Designing a minibinder against the HigA antidote protein

A phenylalanine on one of the target's helices lies at the heart of this site, with nonpolar side chains beside it and charged and polar ones farther out. The target is a bacterial HigA family addiction module antidote protein, and the binder is a 65-residue miniprotein that meets it with helices 1 and 3.

Target sequence: MTNITKNEFKPNYAVPPGETLEETLEAIGMSQQELAERIGQPLKTINELIQGKTAITADTALQLEKVIGVSAEFWLRLEQQYRETLARLYEQEHLVQILPK

Starting binder: SVMRDILMFIFEKLYKRYSPMFKESNPDAAEKLEEFLEEAKKLSDSKEVLAIMLDFLDFIREVQQ

Folding the sequences together gives this model.
């Protein structure tokens, strides 16, 4: 019994790094407003990061490392995973399109 | 340490989000994901926990390819 669906990963949604960020803030008892103040970014920017509307850049990842203590490499790896999953979901939704070449 | 506990909290949340994606379609991968988490639970050093968390994410990326 072999078929194309056995042992394949087919995600149903993308896991945004912002969900992990929000959970981390809860774990350390820091509000989004406190994070914004400490990294020197507007609260709106933090909200957009959490919603996945704004990518985690290298600069932001280093700011998160400095304030939270979790390595910038971790945040960037989450962002990479999120972007790859979004691309796969977009291909599934648009059967005749190929994402950027 | 406090950082180790924070990382384990994060890791458990990541596991809960990713594990169901593999459970039916790739049970060998789901088993490996659990092994990463269980190995990290044995560790008290935050750097070691972080290393396993990065391996966990790298593994997911490899399986997706």

All structures and binding effects here come from computation, not from measurement. Each step mutates the parent, meaning the best design so far. Mutations are always in the binder, and the residues they contact belong to the target.

1. F9Y and L57A alter F9 in helix 1, which lies against E23 and A27, and L57 in helix 3, which covers F74, R77 and L78. The variant is predicted to bind more loosely than the parent and is dropped. Y9 keeps the same partners, but A57 only grazes R77 and Q81. Lost nonpolar packing at 57 is the likelier cause, though the mutations are not separated.

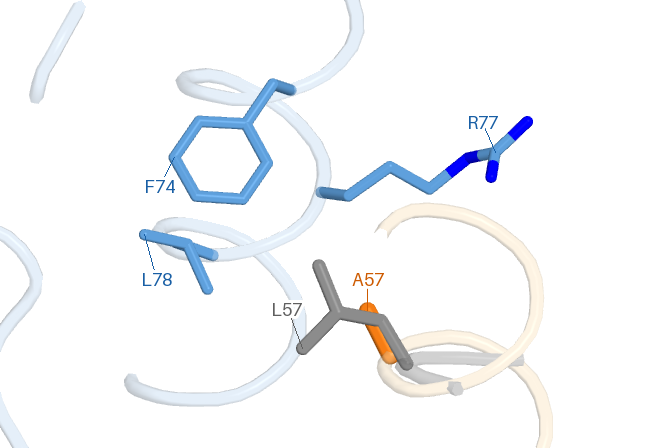
L57A beside F74, R77 and L78, with the old side chain gray, the new one orange and target residues blue, as in all close-ups. Throughout, dashed lines are the polar contacts of just the one model drawn; only those that persist from model to model count as bonds in the text.

2. V2I and A51K change residues without steady target contacts. Alongside them, R61Q replaces a salt bridge to E84, and Q64K replaces hydrogen bonds to Q81, T85 and R88. Together they produce a predicted gain in binding, and all four are carried forward. Q61 rests on Q81 and hydrogen-bonds to E84. K64 lies against Y13 and hydrogen-bonds to its backbone and to T85, while binder Y18 gains a bond to the V15 backbone. Better anchoring of this target loop may help, but no single mutation can be credited.

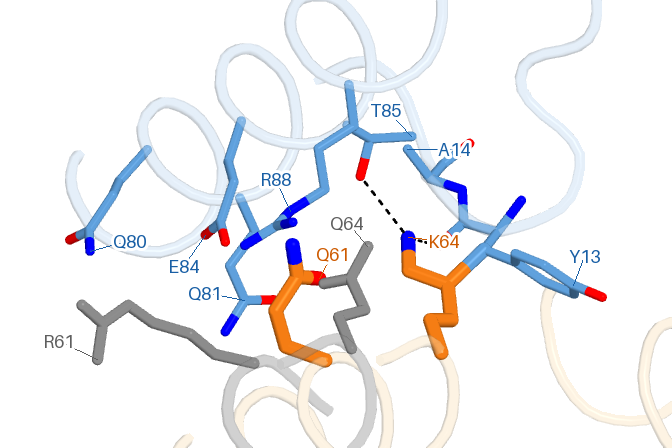
Q64K and R61Q near target Y13, Q81, E84 and T85.

3. K13N, R17S, Y18W and M53W arrive together. In the parent, K13 touches E23, R17 meets V15 and pairs with E19, Y18 grips the loop from Y13 to V15, and M53 contacts F74. Predicted binding is greatly diminished, so the parent stays. The variant has no reliable bound arrangement to inspect; the bulky tryptophans may simply not fit.

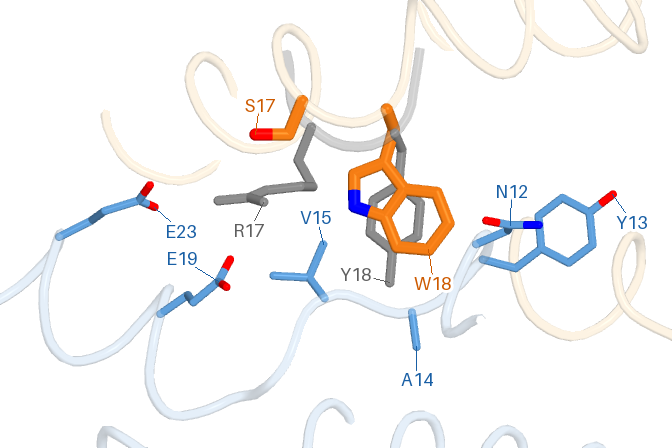
Y18W and R17S laid onto the parent's pose, near target Y13, V15 and E19.

4. D58Q changes a helix 3 aspartate that forms a salt bridge with R77 and a hydrogen bond with Q81. With it in place, modelled binding is much weaker, and D58 is retained. Q58 hardly reaches R77, and binder Y18 loses its bond to V15. Glutamine is polar but neutral, which suggests that R77 needs a negative partner.

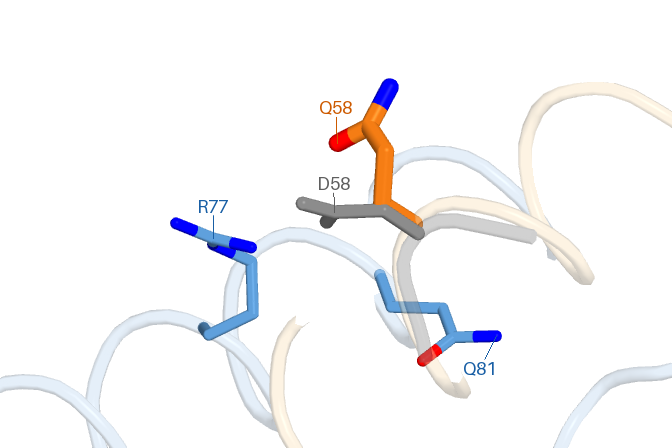
D58Q with target R77 and Q81.

5. Y18V and M21T shorten helix 1 residues facing the target loop: Y18 bonds to the backbone of Y13 and V15, and M21 touches N12 and Y13. The pair is expected to bind less tightly than the parent and is set aside. T21 still meets Y13 and adds P11, but V18 only brushes the loop. Valine lacks tyrosine's reach and hydroxyl, a plausible source of the loss.

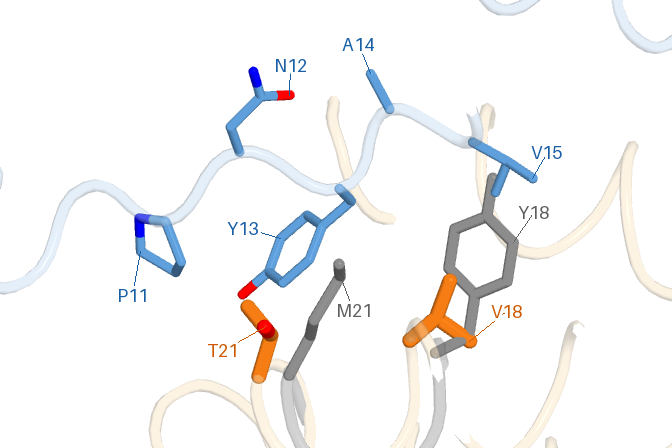
M21T and Y18V along target residues P11 to V15.

6. K13R changes the lysine lying against E23, while E24D, A30V and K42A change binder residues with no steady target contact. The set produces no net change in predicted binding and is not kept. R13 adds a salt bridge to E23, and binder L50 slips off F74. A neutral total can conceal opposing effects.

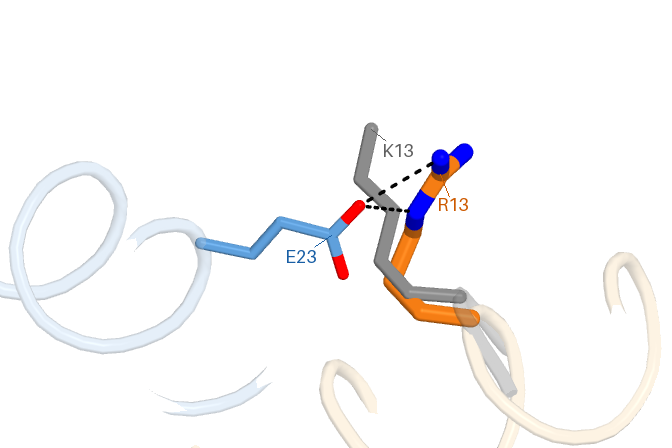
K13R and target E23.

7. K13R now comes alone, again replacing the lysine against E23. Computed binding appears enhanced, and this variant becomes the parent. The salt bridge forms again, and binder Q65 gains contact with R88, although L50 still leaves F74. Arginine's broad charged group probably engages the glutamate better. The other mutations in step 6 apparently masked this benefit, for reasons the contacts do not show.

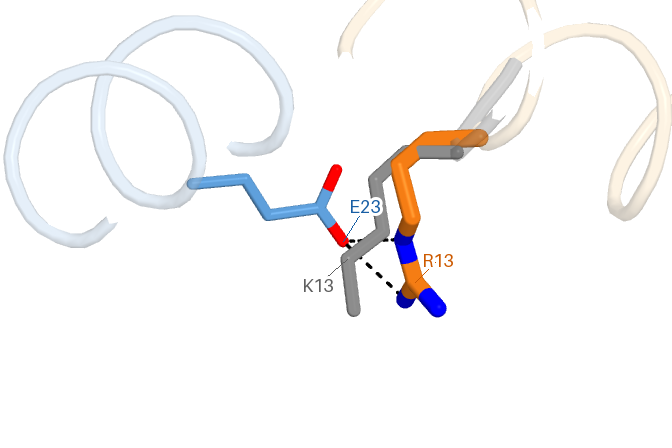
K13R beside target E23.

8. P20W changes a helix 1 residue with no steady target contact, and Q65D changes the terminal residue, which hydrogen-bonds to E84 and touches R88. Predicted binding is weaker than the parent's, so neither is kept. W20 finds no partner. D65 forms a salt bridge with R88 but sits near the like-charged E84, and that repulsion may outweigh the attraction.

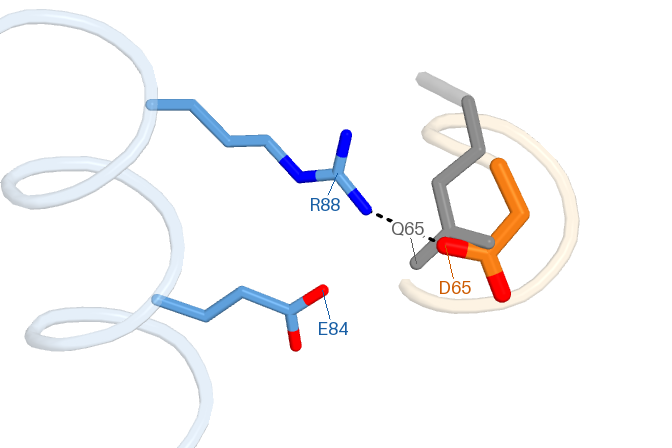
Q65D with target E84 and R88.

9. L14M, L50I, Q61A and K64R span the interface. L14 contacts V15 and F74, L50 grazes S71 and F74, Q61 rests on Q81, and K64 holds Y13 and T85. The combination is predicted to be looser and is discarded. R64 preserves lysine's contacts and I50 settles on F74, but M14 loses V15 and A61 nearly loses Q81. Thinner packing at 14 or 61 could be responsible.

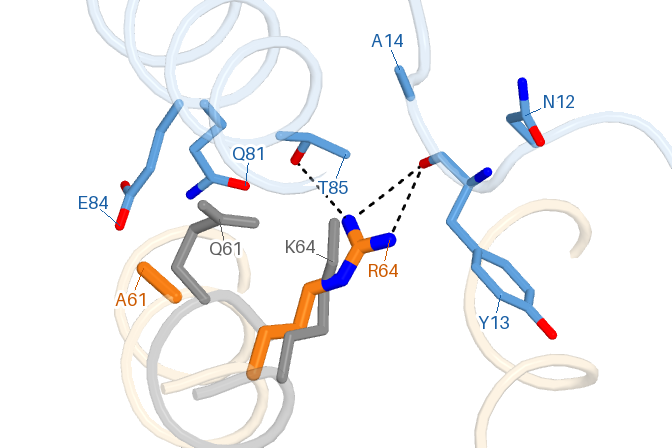
K64R and Q61A near target Y13, Q81 and T85.

10. K64F and Q65Y replace the residues that hydrogen-bond to Y13 and T85, and to E84, respectively. They produce a large predicted loss, and the parent stands. F64 touches P11 and T85 and Y65 touches R88, but those hydrogen bonds vanish, and binder L57 shifts off F74. Aromatic packing seems a poor substitute at this polar edge.

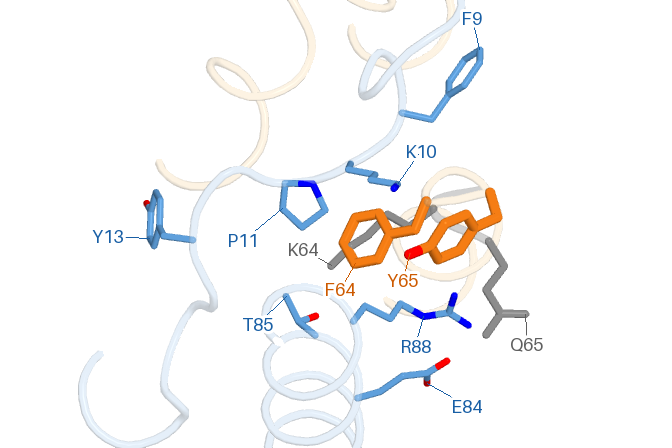
K64F and Q65Y near target P11, Y13, E84, T85 and R88.

11. L57Y changes the leucine that sits on F74 and L78 and makes a backbone hydrogen bond to Q81. In its presence, computed binding falls sharply, so L57 stays. No dependable complex emerges. Tyrosine is probably too large here, and with step 1 this suggests a space suited to leucine.

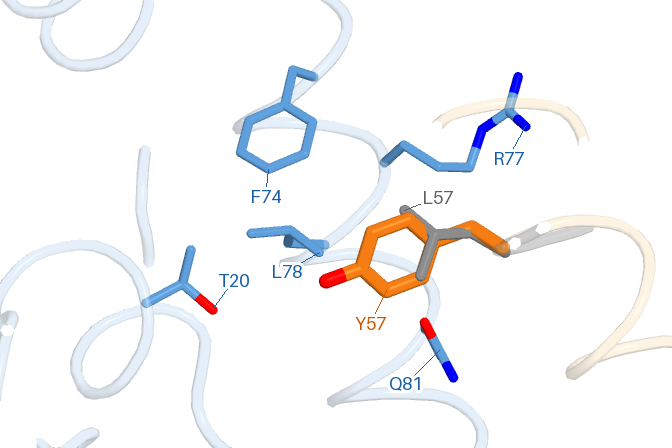
L57Y among target F74, R77, L78 and Q81.

12. M3R and M53L replace methionines that contact G69 and V70, and F74, respectively. With both in place, modelled binding is stronger, and they enter the parent. R3 keeps G69 and L53 keeps F74. Binder I6 gains I68 and V70, and I10 gains T20, though L54 leaves F74 and Q65 leaves R88. Helix 1 may seat more snugly, but either mutation could be the cause.

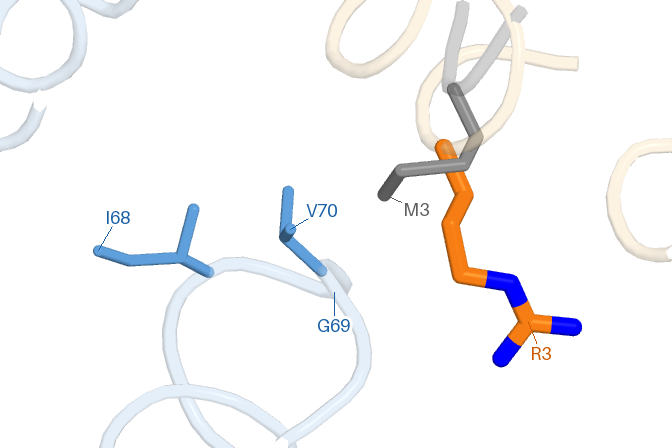
M3R near target I68, G69 and V70.

13. D28G changes a helix 2 residue that has no steady target contact. The variant is predicted to be indistinguishable from the parent and is not adopted. G28 makes no contact either, consistent with its distance from the interface.

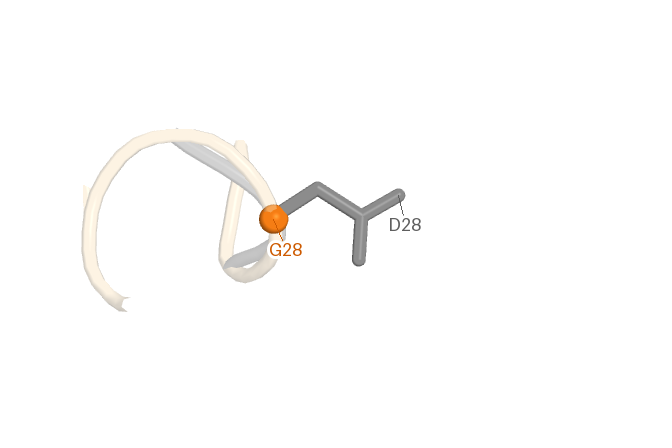
D28G, with no target residue close enough to draw.

14. K41E reverses a charge in helix 2, also without a steady target partner. It produces no net change in computed binding, and K41 remains. E41 likewise finds no partner, so charge here seems to matter little.

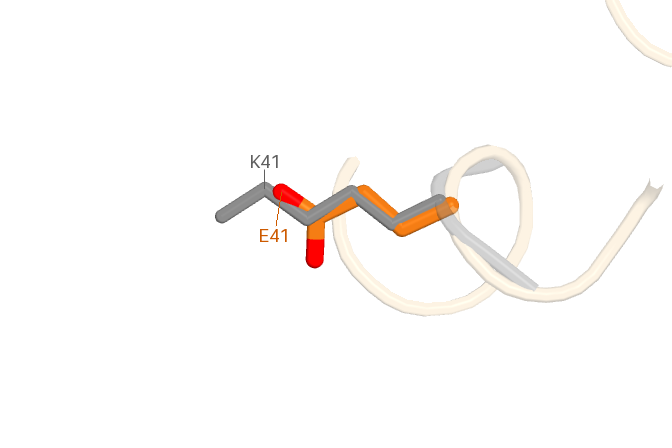
K41E, with no target residue within drawing range.

15. L14D and L54F replace leucines that contact V15 and F74, and E73 and R77, respectively. Predicted binding is greatly diminished, and both are rejected. F54 keeps its partners and adds F74, but D14 has no steady contact, and binder Y18 releases A14 and V15. A charge facing nonpolar surface is the likelier culprit, although F54 may contribute.

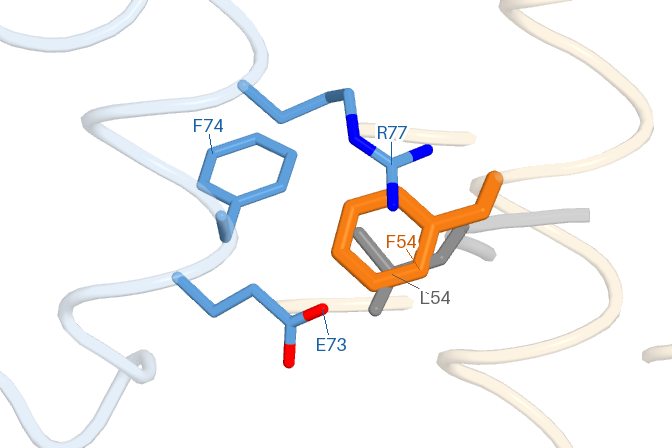
L54F with target E73, F74 and R77.

16. R17S shortens the arginine that hydrogen-bonds to Y13, touches V15 and pairs with E19. Modelled binding is about the same as the parent's, and R17 is kept. S17 scarcely reaches V15 or E19, so even a well-connected residue can be dispensable, perhaps because water competes for its charge. This also points toward the other mutations in step 3.

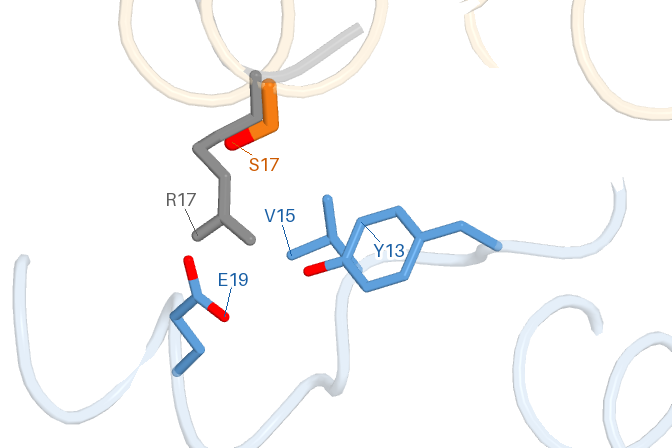
R17S near target Y13, V15 and E19.

17. Q61N trims the glutamine that rests on Q81 and hydrogen-bonds to its backbone and to T85. The prediction is essentially level with the parent, which is retained. N61 still touches Q81 and now bonds to E84, so either amide seems able to find a partner.

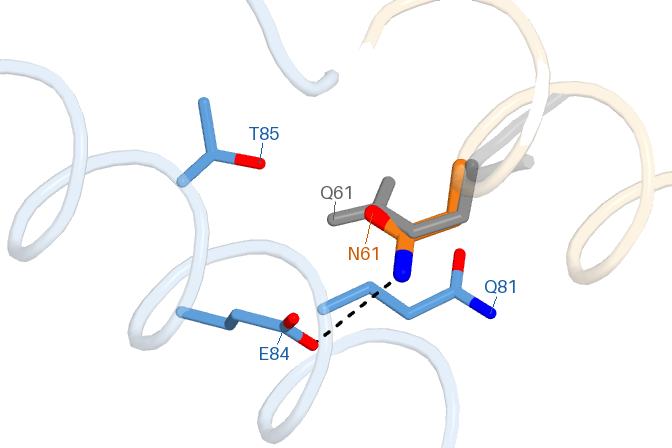
Q61N with target Q81, E84 and T85.

18. L54Y and L57Q replace the leucines against E73 and R77, and against F74 and L78, respectively. They produce a large loss in expected binding and are dropped. Y54 adds packing and a hydrogen bond to F74, while Q57 keeps F74 but loses L78 and Q81. A polar group probably suits position 57 poorly, though an aromatic at 54 also accompanied the loss in step 15.

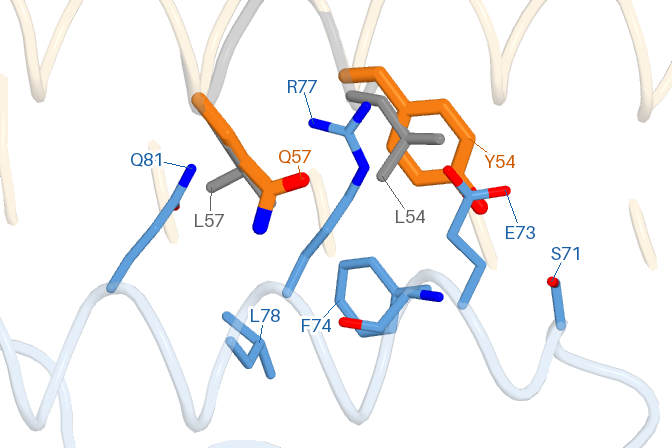
L54Y and L57Q near target E73, F74, R77 and L78.

The best design is the parent from step 12, carrying V2I, M3R, K13R, A51K, M53L, R61Q and Q64K. It has a confidently modelled interface and is predicted to bind far better than the starting design.

Final binder: SIRRDILMFIFERLYKRYSPMFKESNPDAAEKLEEFLEEAKKLSDSKEVLKILLDFLDFIQEVKQ

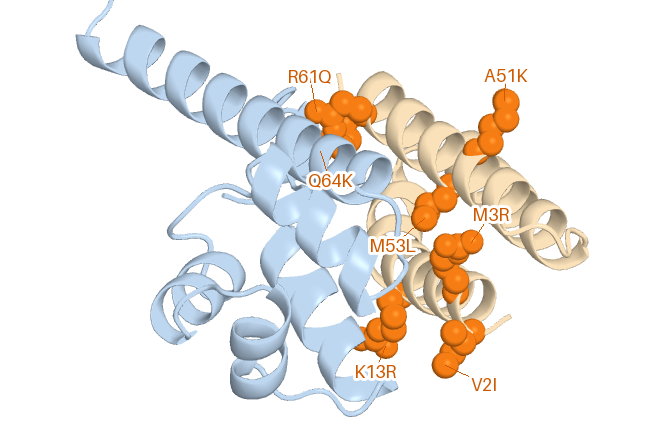
The final complex, with the target pale blue, the binder pale orange and side chains that differ from the start as orange spheres.

The predictions favor a nonpolar center, with binder I10, L14, L53 and L57 around target F74, and I6 against I28, I68 and V70. Around it, they favor aspartate at binder position 58 for target R77 and arginine at 13 for E23, both supported by single mutations. Evidence from combined mutations supports tyrosine at 18 and lysine at 64 to hold the target loop, and an amide at 61 beside Q81. Binder positions 17, 28 and 41 appear tolerant.

The clearest changes to avoid are tyrosine at 57 and loss of the charge at 58. With less certainty, the predictions also disfavor small or polar residues at 57, a charge at 14, aromatics at 54, 64 and 65, and an acid at 65 beside target E84.